Designing a minibinder against a Microbacteriaceae plasmid activator

The target was the plasmid replication, integration and excision activator from Microbacteriaceae, possibly a single domain of it.

Target sequence: MPVKKTGLPVISETYFGGPAYAVGEVEQLMEFENGQAVKQQHDPRTNKPMWTVRVFDADPEAPKGQGEVTVKIVSATHPTLPPELPGLPFRPVIFDDLVVVPYVKEGAGRPRVAYSLRAGGIRPAIVKKAGDS

Starting binder, 71 residues: SKMFYILTFFMVKALGLNLGNPETPIRYVKNAARYLKKKGISFKSKEEAEAYADSLSESEKQSLKDIIKNN

Folding the sequences together gives this model.
């Protein structure tokens, strides 16, 4: 089935090969005018506020140059992130209702198809040590 | 610094180690960071970190993977 403009639903753990590793904080997805943030963008489908978070894909099978992605989150409230792992800047997360949305990326070179990620939620990834007991 | 650990993450990934395994994948980044500090190696970009991993021979890669996995 071809990917439509509404995007292709995917399972977060399958897409990232496990948890995604967020860095930094969740930011409001702002609309800018004259270099100034004017308002938070809202998802036209649901009229909910939109947010962004940077994540790293931990799967070595992912293409090089694709290891950092920004995920847009549609949520009525500010999404929260789990704490950083001890001594590391990584916050392990799983996205709910994750969708891959194709678009045409313009640049200095030829236009190309790119993919954005949109989610309806974000939650902590729970890493349970096997054999700990 | 946070950037050093982020760039080390990409070096470890470029070696072919899977950081999404539910066991202790983050241990690999800490062990790799310790090794890099001992060797005085740092990176200025993701591309530089990936290039470092790609520059290693297969035997050098395996030796480094063993260090990373085993502490």
């Amino acid at each position: 089935m071809p990917v439509k403009k509404t995007g292709l639903p995917v399972i977060s753990e399958t897409y990232f090969g496990g948890p995604a590793y967020a860095v930094g904080e969740v930011e409001q997805l702002m609309e800018f005018e004259n270099g100034q943030a004017v308002k938070q963008q809202h998802d036209p489908r649901t009229n909910k506020p939109m947010w962004t978070v940077r994540v790293f894909d931990a799967d070595p099978e992912a293409p090089k140059g694709q290891g950092e992605v920004t995920v847009k989150i549609v949520s009525a409230t500010h999404p929260t992130l789990p704490p950083e792992l001890p001594g590391l800047p990584f916050r392990p997360v799983i996205f709910d209702d994750l969708v891959v949305v194709p678009y045409v990326k313009e640049g200095a070179g030829r236009p190309r198809v790119a993919y954005s990620l949109r989610a309806g939620g974000i939650r902590p990834a729970i890493v349970k040590k096997a054999g700990d007991s | 610094s946070k950037m050093f650990y982020i760039l080390t993450f990409f070096m470890v990934k470029a070696l072919g180690l899977n950081l999404g395994n539910p066991e202790t994948p983050i241990r690999y980044v800490k062990n790799a960071a310790r090794y890099l500090k001992k060797k005085g190696i740092s990176f200025k970009s993701k591309e530089e970190a990936e290039a470092y991993a790609d520059s290693l021979s297969e035997s050098e890669k395996q030796s480094l993977k063993d260090i990373i996995k085993n502490n």

The binder's first helix laid Y5, I6, F9 and F10 across a hydrophobic target surface that included Y21, F56, L88, P89 and F90. On the same helix, K2 formed a salt bridge with target E84, and K13 hydrogen-bonded to the backbone of target D57. In the following loop, the backbone of binder L19 bonded to target Y21 and A58, while I26, V29 and K30 of the second helix met the target loop from L85 to L88. All structures here were predicted by computer, and every outcome was calculated from their interfaces rather than measured. Substitutions always refer to the binder.

Design 1. I6→Y + G20→I changed a first-helix residue that rested on target V23 and F56, and a loop glycine that grazed target G17, G18, P19 and A58. Predicted binding was much weaker than for the starting design, and the binder could not be placed reliably. Both side chains grew close to the target, so crowding was a plausible cause, though neither substitution could be singled out.

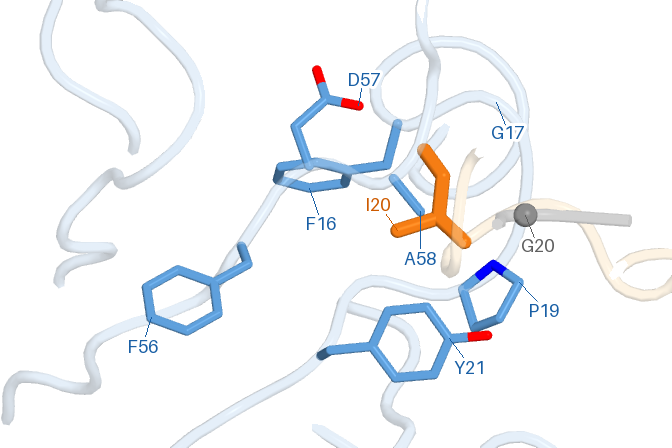
G20→I overlaid on the starting pose near target P19, Y21 and A58, with the old side chain gray, the new one orange and target residues blue, as in all close-ups. Only one of the repeated predictions is pictured each time, with dashes for its possible hydrogen bonds; some don't hold up in repeat predictions, and the text doesn't count them.

Design 2. E50→F replaced a third-helix glutamate that had no lasting contact with the target. The modelled interface was essentially unchanged. The phenylalanine found no steady partner either, and the starting design remained the best so far.

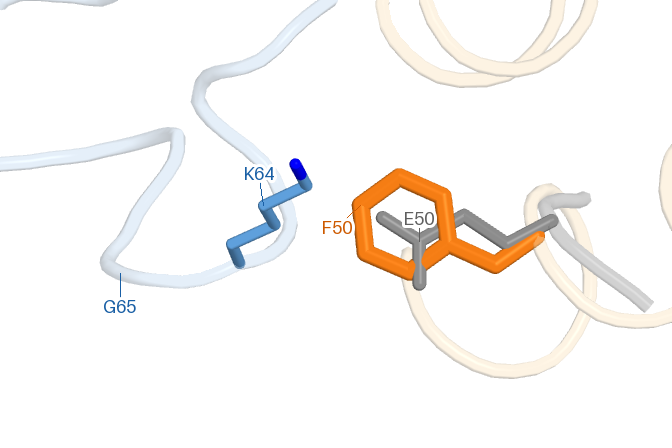
E50→F with target K64 and G65.

Design 3. F10→L + E50→F paired the same third-helix substitution with a smaller side chain at position 10, where phenylalanine had touched target F56 and G67. Predicted binding was stronger, and both substitutions were carried forward. L10 kept the contact with F56, and F50 now lay against target G65. Binder K46 also bonded to the G65 backbone, and binder P22 met target P19. Since E50→F had done little alone, the gain probably came from L10 or from the pairing. The smaller side chain may have let the third helix settle nearer the target loop.

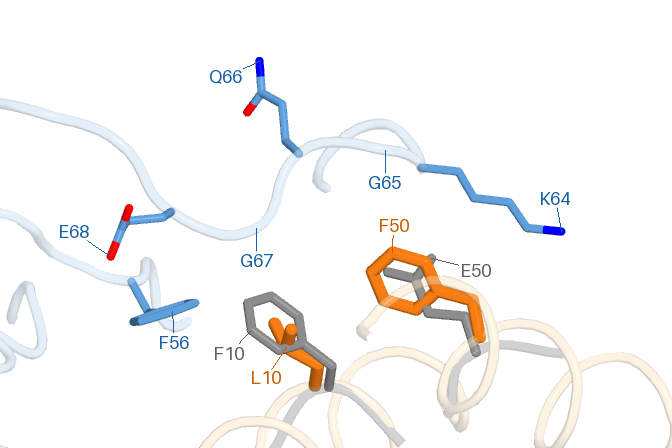
F10→L + E50→F with target F56 and the stretch from K64 to E68.

Design 4. In K2→E + L19→M + N21→A + P25→E, the lysine had paired with target E84 and touched P89, and the leucine had made backbone bonds to target Y21 and A58. N21 and P25 had only brushed the target, both at Y21. The modelled interface deteriorated sharply, leaving no trustworthy binding arrangement. Glutamate at position 2 could have turned attraction to E84 into repulsion, but any of the other substitutions might have contributed.

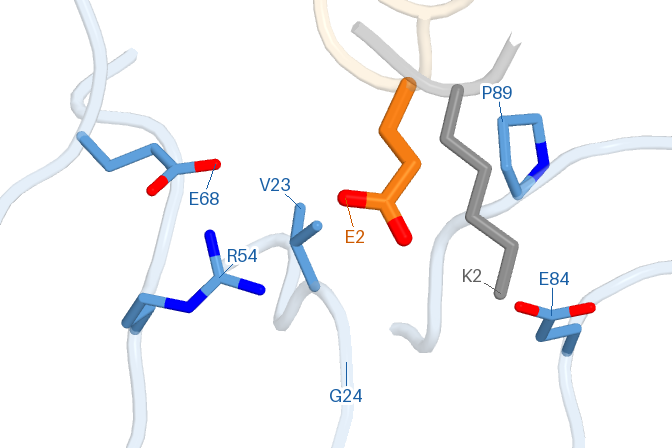
K2→E among target residues including E84 and P89.

Design 5. G20→M added a side chain to the loop glycine, which lay lightly against target G17 to P19, Y21 and A58. The result was expected to be a far weaker binder. Methionine reached target G17, A58 and D59, but the backbone hydrogen bond between binder L19 and target A58 disappeared. Glycine takes little room and permits unusual backbone angles, so a larger residue probably disturbed the loop's fit, as may also have happened in design 1.

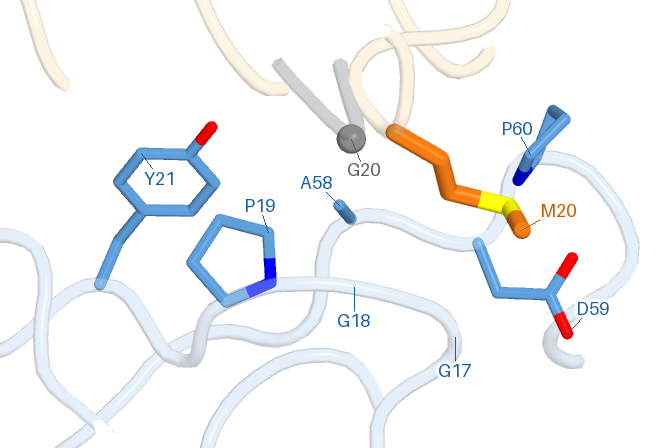
G20→M with target G17, P19, A58 and D59.

Design 6. K13→R exchanged one positive residue for another on the first helix, where lysine had formed a salt bridge with target D57 and bonded to its backbone. The modelled interface improved, making this the best design so far. Arginine gave up the salt bridge but kept the backbone bond, added another to target Q66, and lay along D59 and A62. Binder L10 also reached target G67. Arginine's broad guanidinium group can donate hydrogen bonds in several directions, which likely suited the exposed carbonyls of this loop.

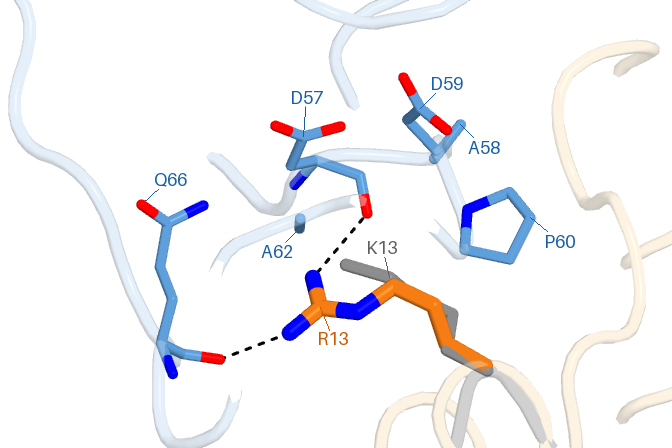
K13→R with target D57, D59, A62 and Q66.

Design 7. F4→K put a charge on the first helix, in place of a phenylalanine with no persistent target contact. Predicted binding became much weaker. The lysine did not engage the target either, but other contacts shifted. Binder R13 traded its bond to target Q66 for bonds to D59 and A62, L10 left target G67, and K46 lost its bond to target G65. The effect seemed indirect, perhaps because F4 supported the binder's own fold.

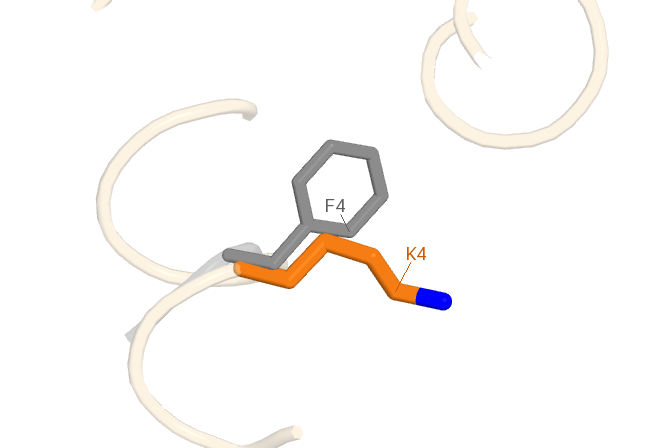
F4→K, with no target residue near enough to be drawn.

Design 8. Y5→H + F9→A + R13→L + D54→N altered much of the first helix's binding face. Y5 had covered target L88 and P89, F9 had met target Y21, F56 and F90, and R13 had bonded to target D57 and Q66. D54, on the third helix, had just grazed target K64. This design was expected to bind far more weakly, and its position on the target was uncertain. Losing both hydrophobic bulk and arginine's hydrogen bonds was a likely explanation, although the individual costs could not be separated.

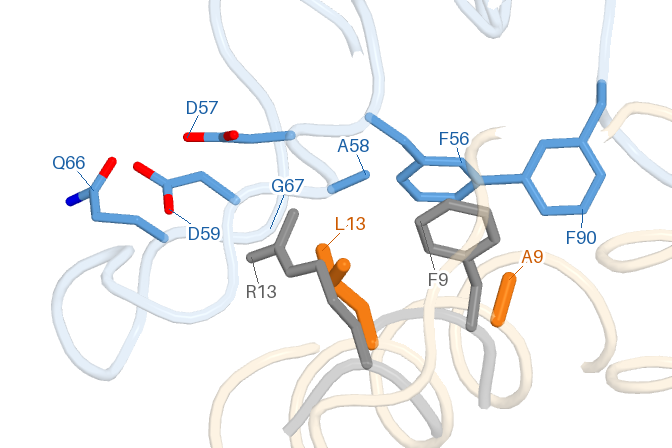
R13→L and F9→A with target F56, D57, Q66 and F90.

Design 9. P25→L replaced a second-helix proline that sat against target Y21 and L85. Predicted binding stayed about level, and the substitution was not kept. Leucine touched target Y21 and F90, and the backbone of binder G20 bonded to Y21. However, binder F9 lost Y21 and L10 lost target G67, so gains and losses may have cancelled.

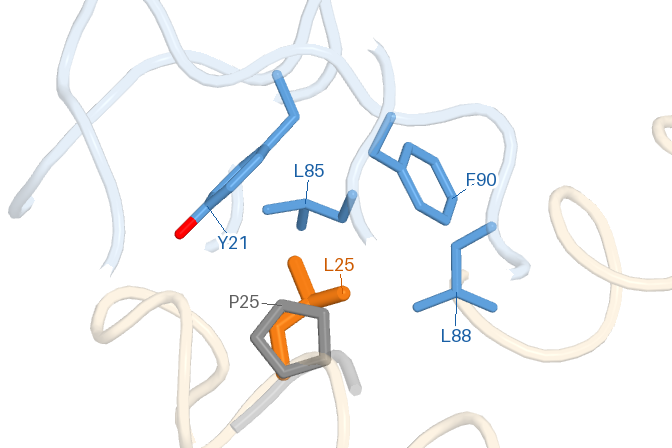
P25→L with target Y21, L85, L88 and F90.

Design 10. N21→K lengthened and charged a loop residue that had only skimmed target Y21. The modelled interface deteriorated greatly, and no dependable placement emerged. The asparagine's slight contact did not explain so large an effect.

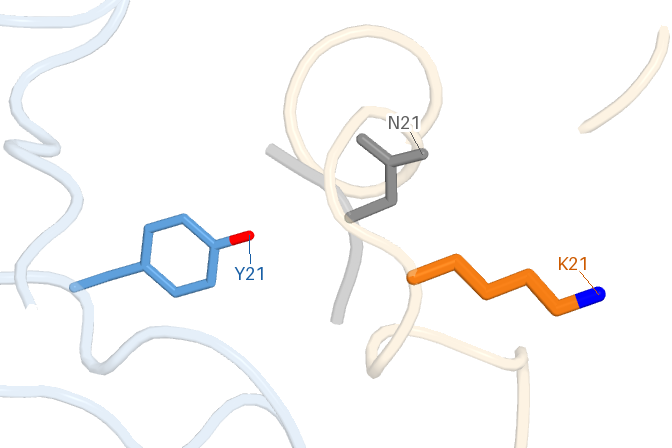
N21→K overlaid on the earlier design's pose beside target Y21.

Design 11. A14→S + A53→V changed alanines on the first and third helices, neither in steady contact with the target. There was no appreciable change in predicted binding, and design 6 remained the best so far. The new residues also stayed clear of the target, which probably explained why they were tolerated.

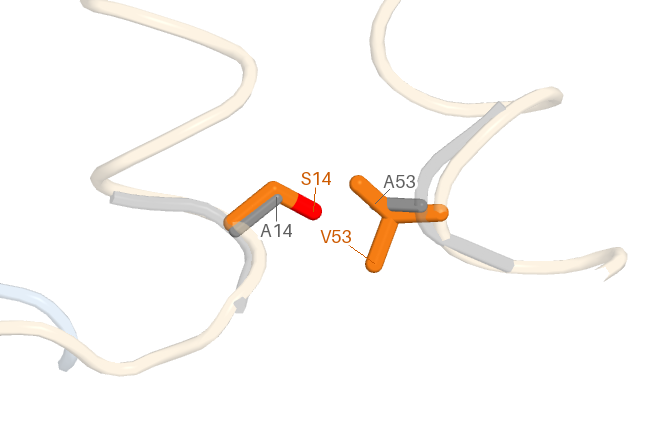
A14→S + A53→V, with no target residue within drawing range.

Design 12. K2→Q + L19→N + P22→Q + P25→V replaced the partner of target E84, the leucine whose backbone bonded to target Y21 and A58, and the second-helix prolines. P22 had touched target P19, and P25 had touched target Y21 and L85. A much weaker binder was predicted. Q2 kept target P89 but lost the salt bridge, N19 lost the backbone bonds, and V25 scarcely reached Y21. Binder R13 and K46 also lost their bonds to target Q66 and G65. Q22 found target L85, P92 and V127, but this apparently could not offset so many lost polar interactions.

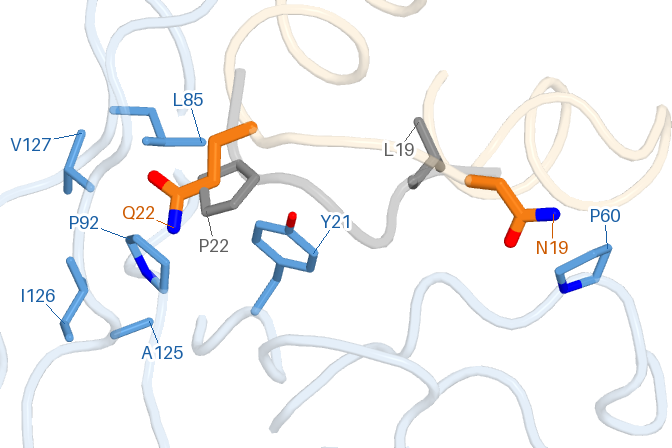
P22→Q and L19→N with target Y21, P60, L85, P92 and V127.

Design 13. P22→Y placed a large aromatic residue early in the second helix, where proline had rested on target P19. Predicted binding weakened considerably. Tyrosine met target I126 instead, and on the other side of the interface the bonds to target Q66 and G65 and the contact with G67 were lost, much as in design 7. Proline's compact, rigid ring may have helped to set the binder's orientation.

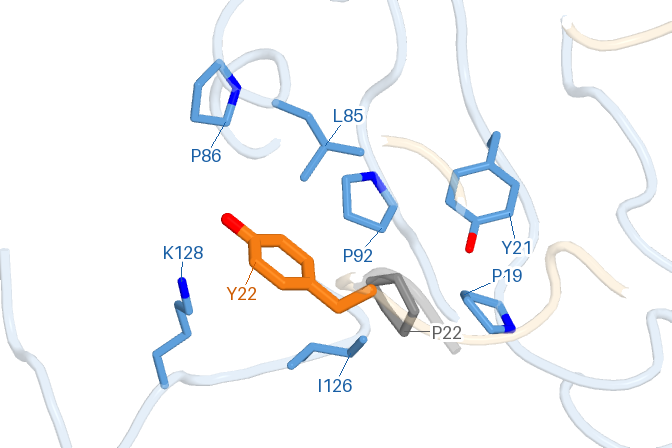
P22→Y with target P19, L85 and I126.

Design 14. R13→K + F50→D changed the arginine that bonded to target D57 and Q66 and the phenylalanine lying on target G65. The modelled interface deteriorated. Lysine recovered the D57 salt bridge without reaching Q66, and aspartate made no steady contact. Binder K46 lost its bond to target G65, although it now touched Q66 and G67. This fitted the preference for arginine in design 6, leaving the share due to F50→D unknown.

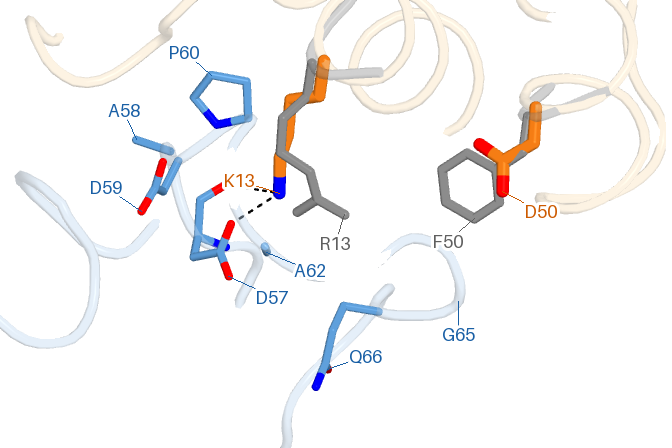
R13→K + F50→D with target D57, G65 and Q66.

Design 15. K2→V + I26→L replaced the lysine that met target E84 and P89, and a second-helix isoleucine nestled against target L85 and P86. The design was expected to be a much weaker binder, and the prediction did not settle on a credible complex. Valine could not form the salt bridge, and leucine's different branching may have fitted the target loop less well. Either could have been responsible.

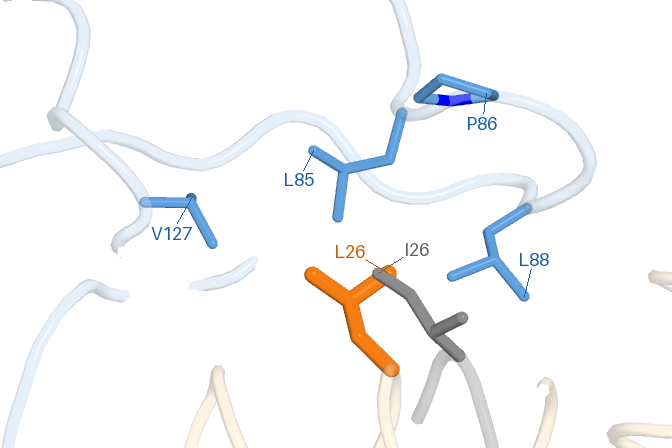
I26→L with target L85, P86, L88 and V127.

Design 16. K2→R + A14→S + N21→K + P25→L combined a different positive partner for target E84 with substitutions seen earlier. A14 had been clear of the target, N21 had skimmed target Y21, and P25 had touched target Y21 and L85. Predicted binding was stronger, and all the substitutions were kept. R2 retained the salt bridge and the contact with target P89, S14 stayed clear, and K21 only brushed Y21. As in design 9, L25 met target Y21 and F90 and binder G20 bonded to Y21, while F9 lost it. Binder I6 also gained target P89, and P22 gained target L85. The closer hydrophobic fit may have helped, but no single substitution could be credited. N21→K had been very costly alone, so its effect evidently depended on the surrounding sequence.

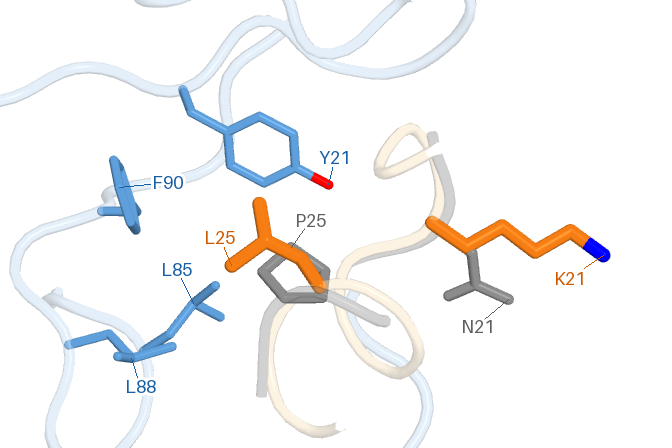
P25→L and N21→K with target Y21, L85, L88 and F90.

Design 16 was the best overall, with a confidently modelled interface and predicted binding far stronger than at the start. It carried K2→R + F10→L + K13→R + A14→S + N21→K + P25→L + E50→F.

Final sequence: SRMFYILTFLMVRSLGLNLGKPETLIRYVKNAARYLKKKGISFKSKEEAFAYADSLSESEKQSLKDIIKNN

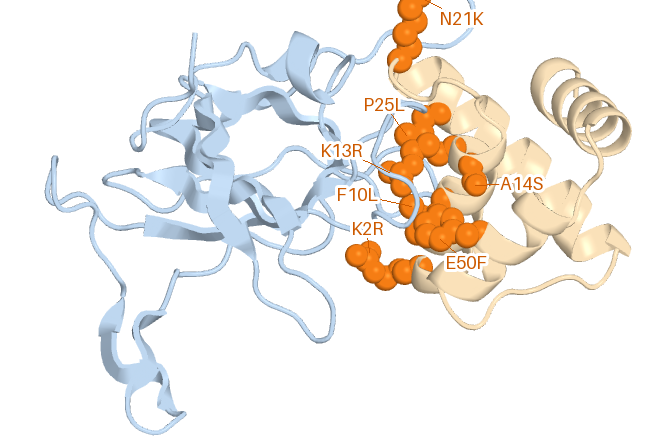
The whole final complex, with the target pale blue, the binder pale orange and side chains that differ from the start as orange spheres.

The predictions favored a hydrophobic centre with polar anchors around it. Binder Y5, I6, F9, L10, P22, L25 and I26 covered the target surface formed by Y21, F56, L85, L88, P89 and F90. Leucine was preferred to phenylalanine at position 10, at least alongside F50, while position 25 accepted proline or leucine. Around this centre, the models favored arginine at 13 for the backbone of target D57 and Q66, and a positive residue at 2 for target E84, though position 2 was never changed alone. Binder K30 bonded to the backbone of target P86, and the third helix held target K64 and G65 through K46, F50 and D54.

The predictions also favored keeping L19 and G20, whose backbones bonded to target Y21, and F4, despite its lack of target contact. They argued against bulky residues at 20, replacing the proline at 22, and combinations that removed the positive charge at 2 or stripped the first helix of its large side chains. Lysine at 21 was acceptable only in combination, a reason to judge each substitution within the whole design.